User: The site on this target poses a mixed problem. Leu85, Ile88, Ile92, Leu104, Ile107 and Leu111 offer a greasy surface, but Arg84, Arg93, Lys97, Glu101, Glu108 and Glu112 surround it with charge. A binder has to bury oily side chains and still satisfy the polar rim. The target is a helix-turn-helix domain-containing protein from Paenibacillus, and the binder is a 64-residue minibinder.

Target sequence: MINLKNIMVSIGQTIKNYRKKRGWSQEELGHQSGLHTTYIGKLERAEKVCSVEVLAKITESFEVSLTEFFSHIQSPNISESEERLLKITNEIRFMEKKEQERVLKIIELILEGY

Starting binder sequence: SMSIAELLRLLLNVARLLVGENPEAGRELDDVRRRMAETDVDRDRAAARRFTREIVAIVERYRN

Here is the predicted structure of the unmutated complex.
Amino acid sequence: MINLKNIMVSIGQTIKNYRKKRGWSQEELGHQSGLHTTYIGKLERAEKVCSVEVLAKITESFEVSLTEFFSHIQSPNISESEERLLKITNEIRFMEKKEQERVLKIIELILEGY
Amino acid sequence: SMSIAELLRLLLNVARLLVGENPEAGRELDDVRRRMAETDVDRDRAAARRFTREIVAIVERYRN
Repeated sequence: MINLKNIMVSIGQTIKNYRKKRGWSQEELGHQSGLHTTYIGKLERAEKVCSVEVLAKITESFEVSLTEFFSHIQSPNISESEERLLKITNEIRFMEKKEQERVLKIIELILEGY
Repeated sequence: SMSIAELLRLLLNVARLLVGENPEAGRELDDVRRRMAETDVDRDRAAARRFTREIVAIVERYRN
């Protein structure tokens, strides 16, 4: 079941994350996107529904595609087991390749019965 | 603590990271994932070991 509020929260958090990665205030994002600062704040706090046109302006300011932007939107109906696996996978994603290979080997050894 | 099924899914996720965006490797890993979903690996240790070996073999084949 999809909850509109959860989607709005995910979109708002993703906007905030991209803004902070660029070192921008909400005011600076507003300037770059042609949107009012108060509106940016409302979107980040999930107080307004983001239209596709507004999202296009925001993602264009970040120089990312809508497809890439939505790749970071989390499903609100993930089971506890799936959520745990996602969190661990994200931690491993940022490891260097040699460390990822070591993790693979450790998991392999555990699964082989050690 | 993680079950055998969860560990296999984690292994599969790490394998995906290591092979990157290779579409052939991705299809092979997706096939393993589908077959794992149809198997009670928590009750079939031989199947769990076979999936493990399949996943590792895919990584070795496509990492180069």

What does the starting interface look like?

Expert: Structures here are models, and every effect on binding is a computed interface score rather than a laboratory result. In the starting model, binder helix 1 lays Leu7, Leu8, Leu10, Leu11, Val14, Leu17 and Leu18 along the greasy surface. Glu6 pairs with target Arg84 and hydrogen-bonds Ser81, while Asn13 hydrogen-bonds Thr89. Binder helix 3 adds Arg49, Thr52, Arg53, Val56 and Val59, and Arg63 beyond it pairs with Glu101. Each trial alters the working design, which changes only when a variant is predicted to do better.

User: Trial 1 is p.Leu8Asp + p.Val56His, on helices 1 and 3. For this variant, which way does binding to the target move?

Expert: Binding is predicted to deteriorate sharply, so the working design stays. Leu8 was packed against target Leu111 and Val56 against Glu108. The variant's modelled pose is too uncertain to read new contacts. A likely factor is Asp8, which puts a charge where an oily side chain met a leucine.

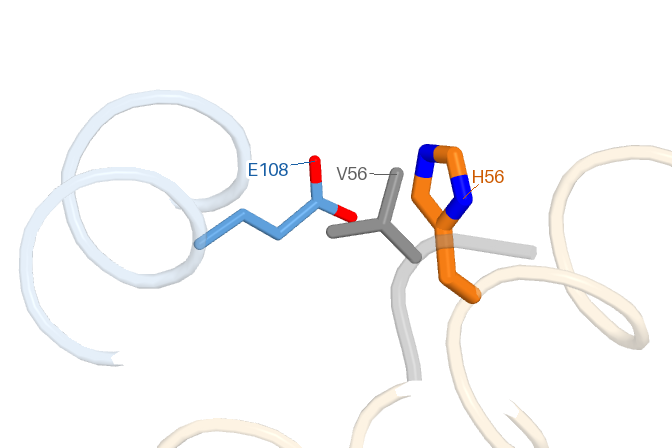
Close-up of p.Val56His near target Glu108, with the old side chain gray, the new one orange and the target blue. These views use one predicted model apiece and draw its polar contacts as dashes; the text counts only contacts that most of the models share.

User: Trial 2 is p.Leu10Ala + p.Arg53Asn. Would it be a step backward for this binder?

Expert: Yes, binding is predicted to worsen by a large margin, and neither substitution is kept. Leu10, on helix 1, filled a space among target Leu85, Ile88 and Ile107; Arg53, on helix 3, formed a salt bridge with Glu112. No dependable pose emerges for the variant. Alanine is much smaller than leucine and asparagine has no charge, so both old interactions were probably weakened, though their shares can't be separated.

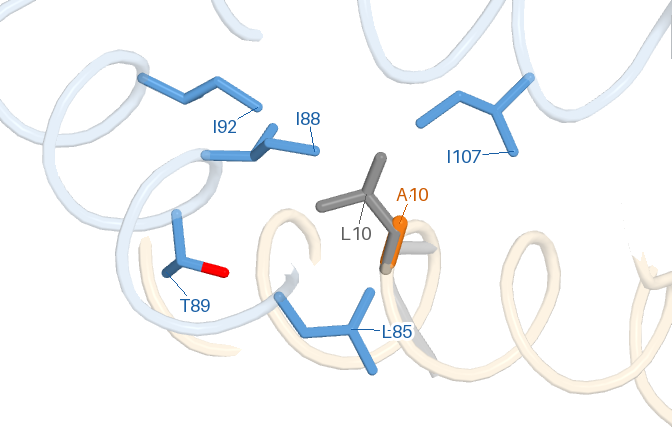
Close-up of p.Leu10Ala, laid onto the earlier pose, with target Leu85, Ile88, Thr89, Ile92 and Ile107.

User: Consider trial 3, p.Ala15Leu + p.Arg49Tyr. Does it raise, lower or preserve binding to the target?

Expert: It lowers it, and the predicted loss is large; the working design is unchanged. Ala15 only grazed target Leu104 from helix 1. Arg49, on helix 3, used its side chain to hydrogen-bond the backbone of Glu112. The variant's placement is unreliable, so the cause is open; one possibility is that the bulkier Leu15 crowds a tight spot.

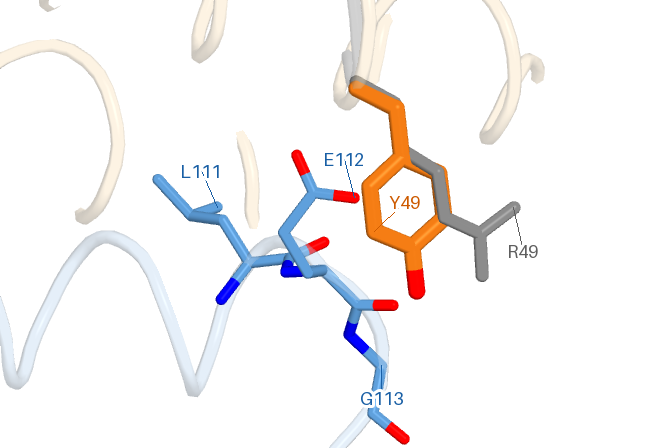
Close-up of p.Arg49Tyr, laid onto the earlier pose, with target Leu111, Glu112 and Gly113.

User: Trial 4 is p.Val14Met + p.Leu17Met + p.Leu18His, all on helix 1. For this variant, what is the direction of any change in binding?

Expert: Downward, with a large predicted loss, so all three are dropped. Val14 packed on target Ile92 and Leu104, Leu17 on Ile92 and Arg93, and Leu18 on Lys97, Gln100, Glu101 and Leu104. The model finds no trustworthy pose once they change. Histidine is more polar than leucine and may suit Leu104 poorly, but three simultaneous changes hide the main culprit.

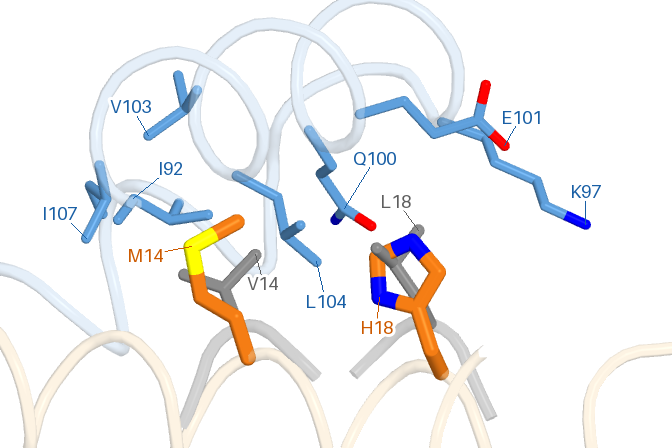
Close-up of p.Val14Met and p.Leu18His, with target Ile92, Lys97, Gln100, Glu101, Val103, Leu104 and Ile107.

User: Trial 5 is p.Leu11Gly + p.Val14Ile. Is this a step backward?

Expert: Yes, binding is predicted to worsen, and the working design stands. Leu11 had packed on target Leu104, Ile107 and Leu111; Gly11 merely grazes the first two. Ile14 keeps Ile92 and Leu104 and adds Gln100 and Val103, while binder Arg9 gains a salt bridge with Glu82. Those gains don't offset the loss overall, plausibly because glycine has no side chain to fill the space leucine left.

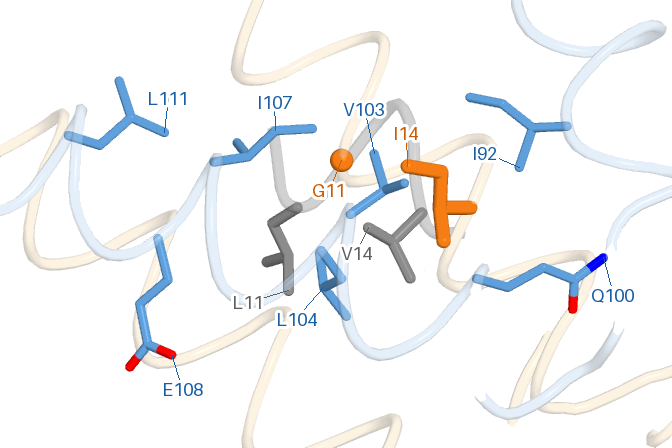
Close-up of p.Val14Ile and p.Leu11Gly, with target Ile92, Gln100, Val103, Leu104, Ile107, Glu108 and Leu111.

User: Trial 6 is p.Arg9Gln + p.Leu10Val + p.Val56Thr. Does it raise, lower or preserve binding?

Expert: Lowers it, according to the prediction, so nothing carries forward. Gln9 still packs on target Leu85 and Thr56 still meets Glu108. Val10 keeps Ile88 and Ile107 but loses Leu85, which fits its shorter side chain. Elsewhere, Arg53 loses its salt bridge with Glu112, while the backbone of binder Val41 gains a hydrogen bond to Tyr114. The trial can't say which substitution matters most.

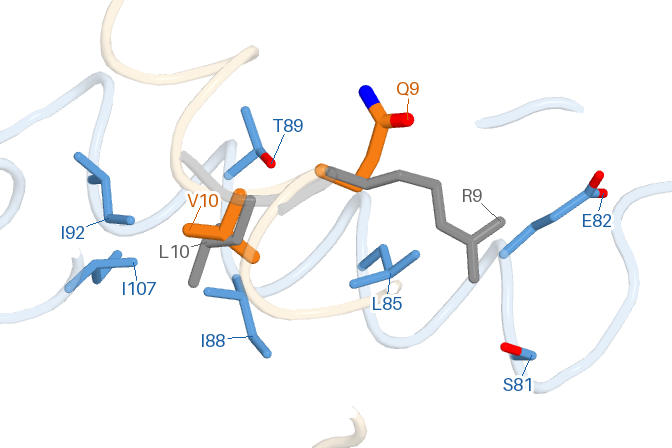
Close-up of p.Leu10Val and p.Arg9Gln, with target Ser81, Glu82, Leu85, Ile88, Thr89, Ile92 and Ile107.

User: Trial 7 is p.Asn13Asp + p.Leu17Phe + p.Arg45Ile. Which way does this variant move binding?

Expert: Binding is predicted to deteriorate, and the working design remains as it was. Asp13 keeps Asn13's hydrogen bond and packing with target Thr89. Phe17 retains Ile92 and Arg93 and also reaches Thr89. On helix 3, Arg45 only brushed Gly113, and Ile45 only brushes Tyr114. Leu11, however, loses Leu111. The larger phenylalanine may have shifted helix 1, but the contacts don't settle it.

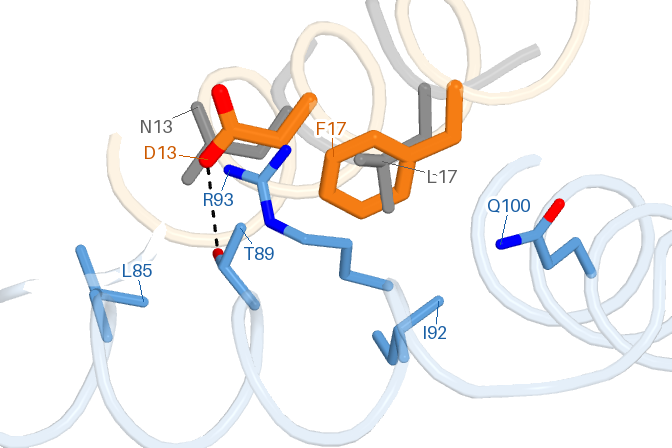
Close-up of p.Leu17Phe and p.Asn13Asp, with target Leu85, Thr89, Ile92, Arg93 and Gln100.

User: Would trial 8, p.Leu18Phe + p.Ala48Val + p.Thr52Met, be a step backward?

Expert: Yes, the prediction is weaker binding, so these are set aside. Phe18 touches the same target residues as Leu18: Lys97, Gln100, Glu101 and Leu104. On helix 3, Val48 gains Leu111 and Tyr114 where Ala48 had no steady contact, and Met52 adds Glu112 to Glu108 and Leu111. Yet Leu11 loses Leu111 and Val59 loses Leu104. Perhaps the added bulk displaces packing elsewhere.

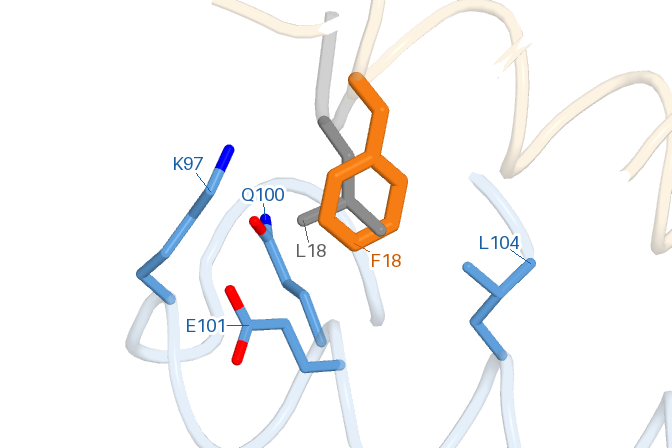
Close-up of p.Leu18Phe, with target Lys97, Gln100, Glu101 and Leu104.

User: Consider trial 9, p.Arg9Gln + p.Asp42Glu + p.Ala57Gly. Does it raise, lower or preserve binding?

Expert: It raises predicted binding, and all three substitutions enter the working design. Gln9 packs on target Leu85 just as Arg9 did. Positions 42, in a loop, and 57, on helix 3, have no steady target contact before or after. The one listed gain is Leu7 packing on Tyr114. That may help, but the contacts don't show which substitution is responsible. Arg9Gln also appeared in trial 6's weaker combination, so its effect alone is unknown.

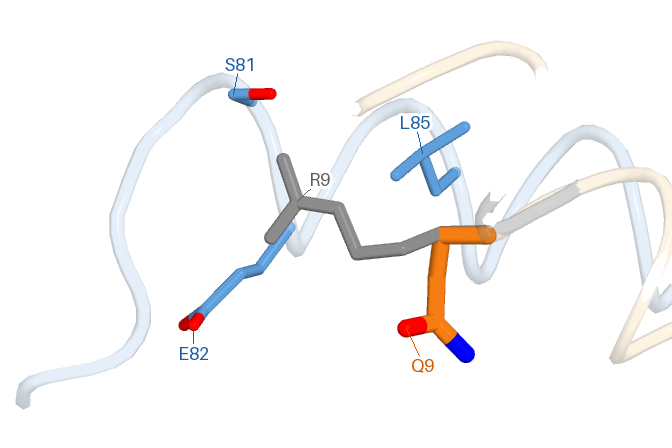
Close-up of p.Arg9Gln, with target Ser81, Glu82 and Leu85.

User: Trial 10 adds p.Arg33Glu + p.Arg63Gly to that design. What is the direction of any change in binding?

Expert: Upward: binding is predicted to improve, and both substitutions are carried forward. Position 33, on helix 2, touches nothing steadily on the target in either form. Arg63 had a salt bridge with target Glu101, and Gly63 has no steady contact. The contacts therefore don't explain the gain; they suggest only that this peripheral salt bridge is dispensable in this combination.

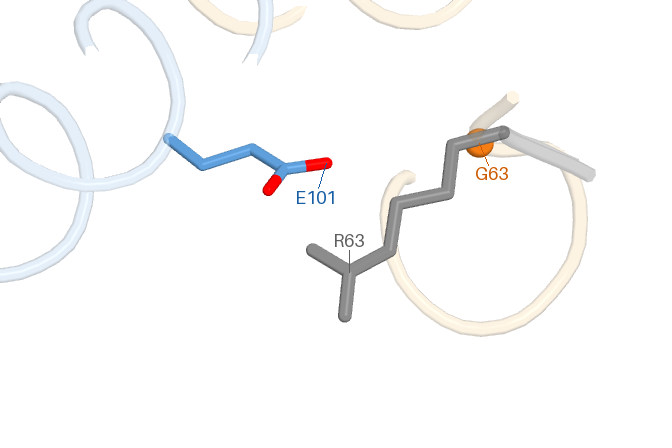
Close-up of p.Arg63Gly, with target Glu101.

User: Trial 11 is p.Asn13Thr + p.Arg45Leu. Is it a step backward from the updated design?

Expert: Yes, binding is predicted to worsen, and the working design keeps Asn13 and Arg45. Thr13 still packs on target Thr89 but loses the hydrogen bond. Arg45 now hydrogen-bonds the backbone of Tyr114 and packs on that residue; Leu45 only packs. Leu7 gains Ile107 and Ile110, while Leu10 trades Leu85 for Ile92. Losing two hydrogen bonds is a plausible reason for the decline.

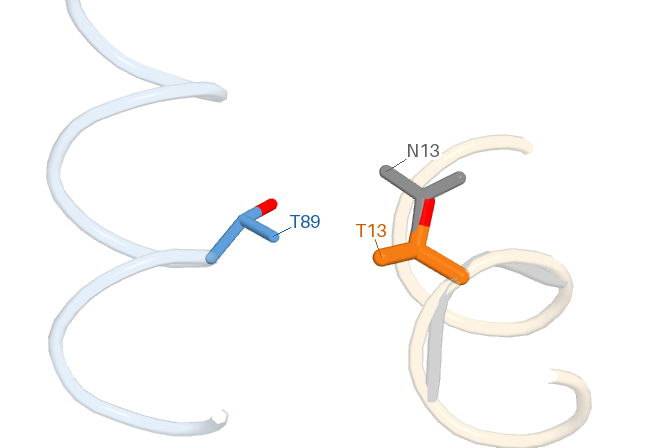
Close-up of p.Asn13Thr, with the old binder laid onto the new pose, near target Thr89.

User: Trial 12 is p.Leu7Met + p.Ala15Glu + p.Val56Ser. Does it raise, lower or preserve binding?

Expert: It lowers it, by a large predicted margin, so none is kept. Met7 holds target Leu111 and adds Ile107 and Ile110, but loses Tyr114. Ser56 hydrogen-bonds Glu108, which Val56 had packed against. Glu15 packs on Leu104 but lies close to Glu108, where like charges should repel. Leu10, Leu18 and Thr52 each lose a contact too, so the blame can't be assigned to one substitution.

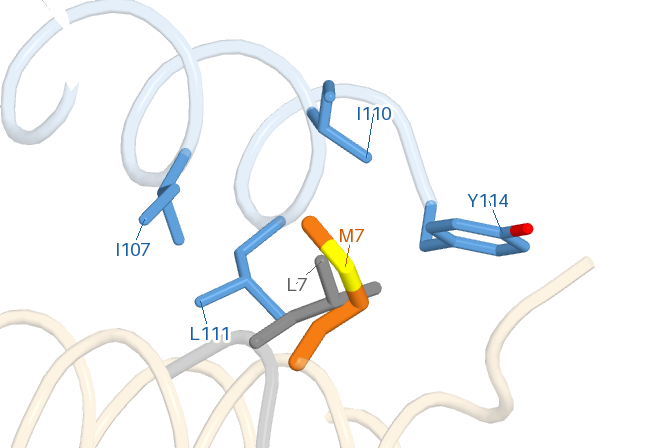
Close-up of p.Leu7Met, with target Ile107, Ile110, Leu111 and Tyr114.

User: Trial 13 is p.Leu11Arg + p.Gly57Ala. For this variant, which way does binding go?

Expert: It is predicted to deteriorate greatly, and the working design stays put. Leu11 sits against target Leu104, Ile107 and Leu111, whereas Gly57 has no steady contact. The variant lacks a reliable pose. The likelier problem is Arg11, since a long charged side chain suits that greasy pocket badly, though alanine's part is untested alone.

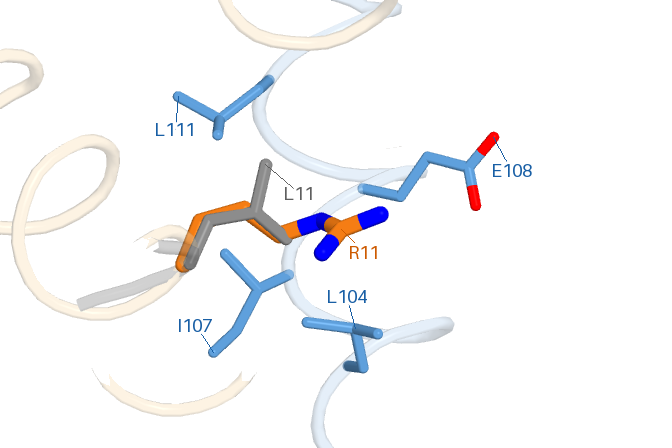
Close-up of p.Leu11Arg, with target Leu104, Ile107, Glu108 and Leu111.

User: Would trial 14, p.Leu8Gly + p.Asn13Phe, be a step backward?

Expert: Yes, a large one by prediction, so both are rejected. Gly8 only skims target Leu111, where Leu8 packed. Phe13 packs on Thr89, Ile92 and Arg93 but gives up the hydrogen bond to Thr89, and Leu17 loses Arg93. Leu7, Leu10 and Val14 each pick up a contact, yet the total falls. Lost leucine bulk and the lost hydrogen bond are both plausible causes.

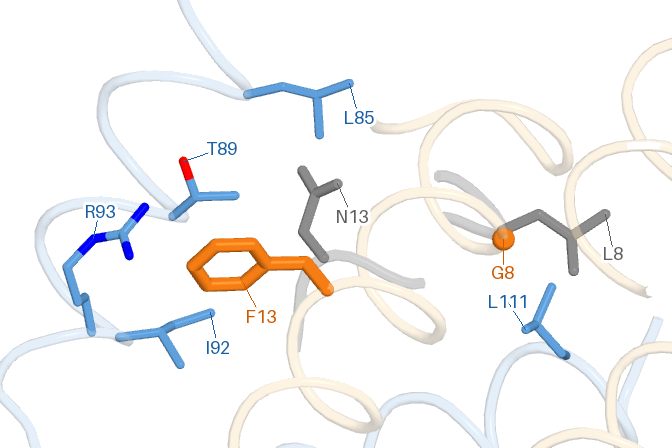
Close-up of p.Asn13Phe and p.Leu8Gly, with target Leu85, Thr89, Ile92, Arg93 and Leu111.

User: Consider trial 15, p.Val14Asn + p.Arg45Glu. Does it raise, lower or preserve binding?

Expert: The prediction is a large drop, leaving the working design intact. Val14 packed on target Ile92 and Leu104; Arg45 packed on Tyr114 and hydrogen-bonded its backbone. No pose is firm enough to show what replaces them. Asn14 probably fits poorly because it is polar among oily residues, but the charge reversal at 45 may contribute as well.

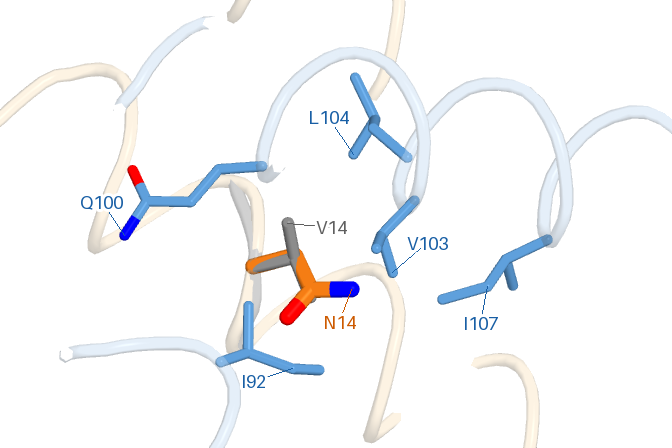
Close-up of p.Val14Asn, laid onto the earlier pose, with target Ile92, Gln100, Val103, Leu104 and Ile107.

User: Trial 16 is p.Ala15Thr + p.Thr52Ser. What direction does binding take?

Expert: Downward, with weaker binding predicted, so the working design is unchanged. Thr15, like Ala15, just grazes target Leu104. Ser52 keeps Leu111 but loses Glu108, consistent with its smaller side chain. Leu7 gains Ile107, while Val59 loses Leu104.

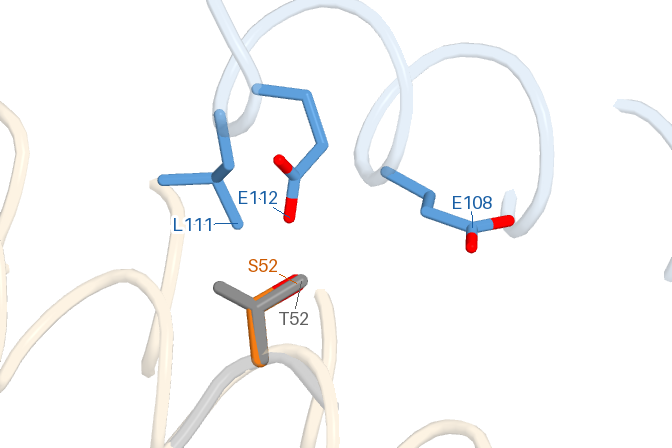
Close-up of p.Thr52Ser, with the old binder laid onto the new pose, near target Glu108, Leu111 and Glu112.

User: Trial 17 is p.Glu6Met + p.Leu11Phe + p.Leu18Ser. Is that a step backward?

Expert: Yes, binding is predicted to worsen, and all three are left out. Met6 packs on target Ser81 but loses Glu6's hydrogen bond there and its salt bridge with Arg84. Phe11 keeps Leu104, Ile107 and Leu111 and adds Glu108. Ser18 barely meets Lys97 and Leu104. The lost charge at 6 and lost bulk at 18 are both reasonable suspects.

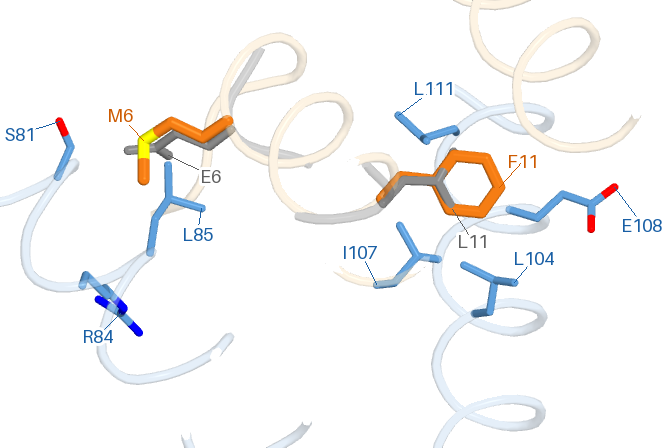
Close-up of p.Leu11Phe and p.Glu6Met, with target Ser81, Arg84, Leu85, Leu104, Ile107, Glu108 and Leu111.

User: Trial 18 is p.Val14Phe + p.Leu18Val. Does it raise, lower or preserve binding?

Expert: It lowers it, with a large predicted loss, and neither is adopted. Val14 contacts target Ile92 and Leu104; Leu18 spans Lys97, Gln100, Glu101 and Leu104. The variant yields no dependable pose. Phe14 may be too large for its place and Val18 too short, but the pair can't be untangled.

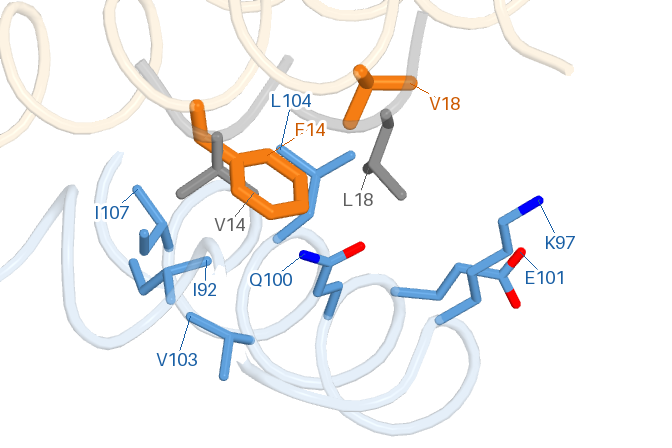
Close-up of p.Val14Phe and p.Leu18Val, with target Ile92, Lys97, Gln100, Glu101, Val103, Leu104 and Ile107.

User: Which design is best overall, and what does this target want from a binder?

Expert: The best is the design from trial 10, carrying p.Arg9Gln + p.Asp42Glu + p.Ala57Gly + p.Arg33Glu + p.Arg63Gly. It is predicted to bind far better than the start.

Final binder sequence: SMSIAELLQLLLNVARLLVGENPEAGRELDDVERRMAETDVERDRAAARRFTREIVGIVERYGN

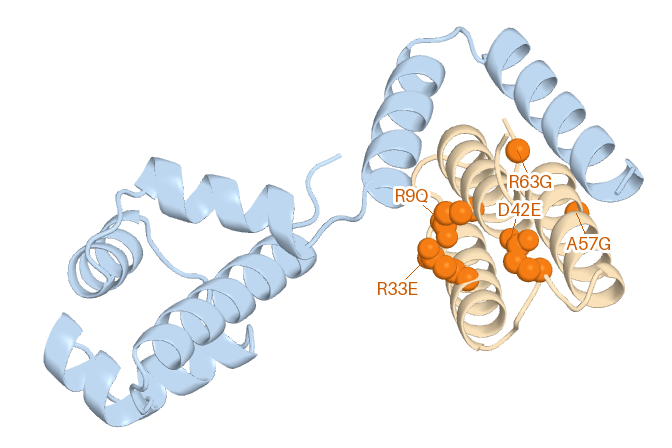
The whole final complex, with the target pale blue, the binder pale orange and the side chains that differ from the start as orange spheres.

The predictions favor an oily helix 1: leucine at 7, 8, 10, 11, 17 and 18, and valine at 14, facing the target's greasy strip from Leu85 to Leu111. Every replacement tried at these positions came in a weaker combination, whether smaller, larger, polar or charged. Since none was tested alone, this is a pattern rather than proof for each residue.

At the rim, Glu6 suits target Arg84 and Ser81, and Asn13 suits Thr89. Asp13 kept that hydrogen bond yet sat in a losing combination, so the bond alone is no guarantee. On helix 3, Arg45 and Arg49 both hydrogen-bond the backbone of Tyr114 in the final model, and Thr52, Val56 and Val59 pack around Glu108, Leu111 and Leu104. Changes at 45, 49, 52 and 56 all came with predicted losses, again in company.

The predictions advise against polar or charged side chains in the greasy strip, gaps left by glycine or alanine there, and a negative charge at 15 near Glu108. Extra contacts are no safe guide, since several losing variants gained some. The improvements came from positions 9, 33, 42, 57 and 63, mostly away from steady contact, and the contacts leave their cause unexplained.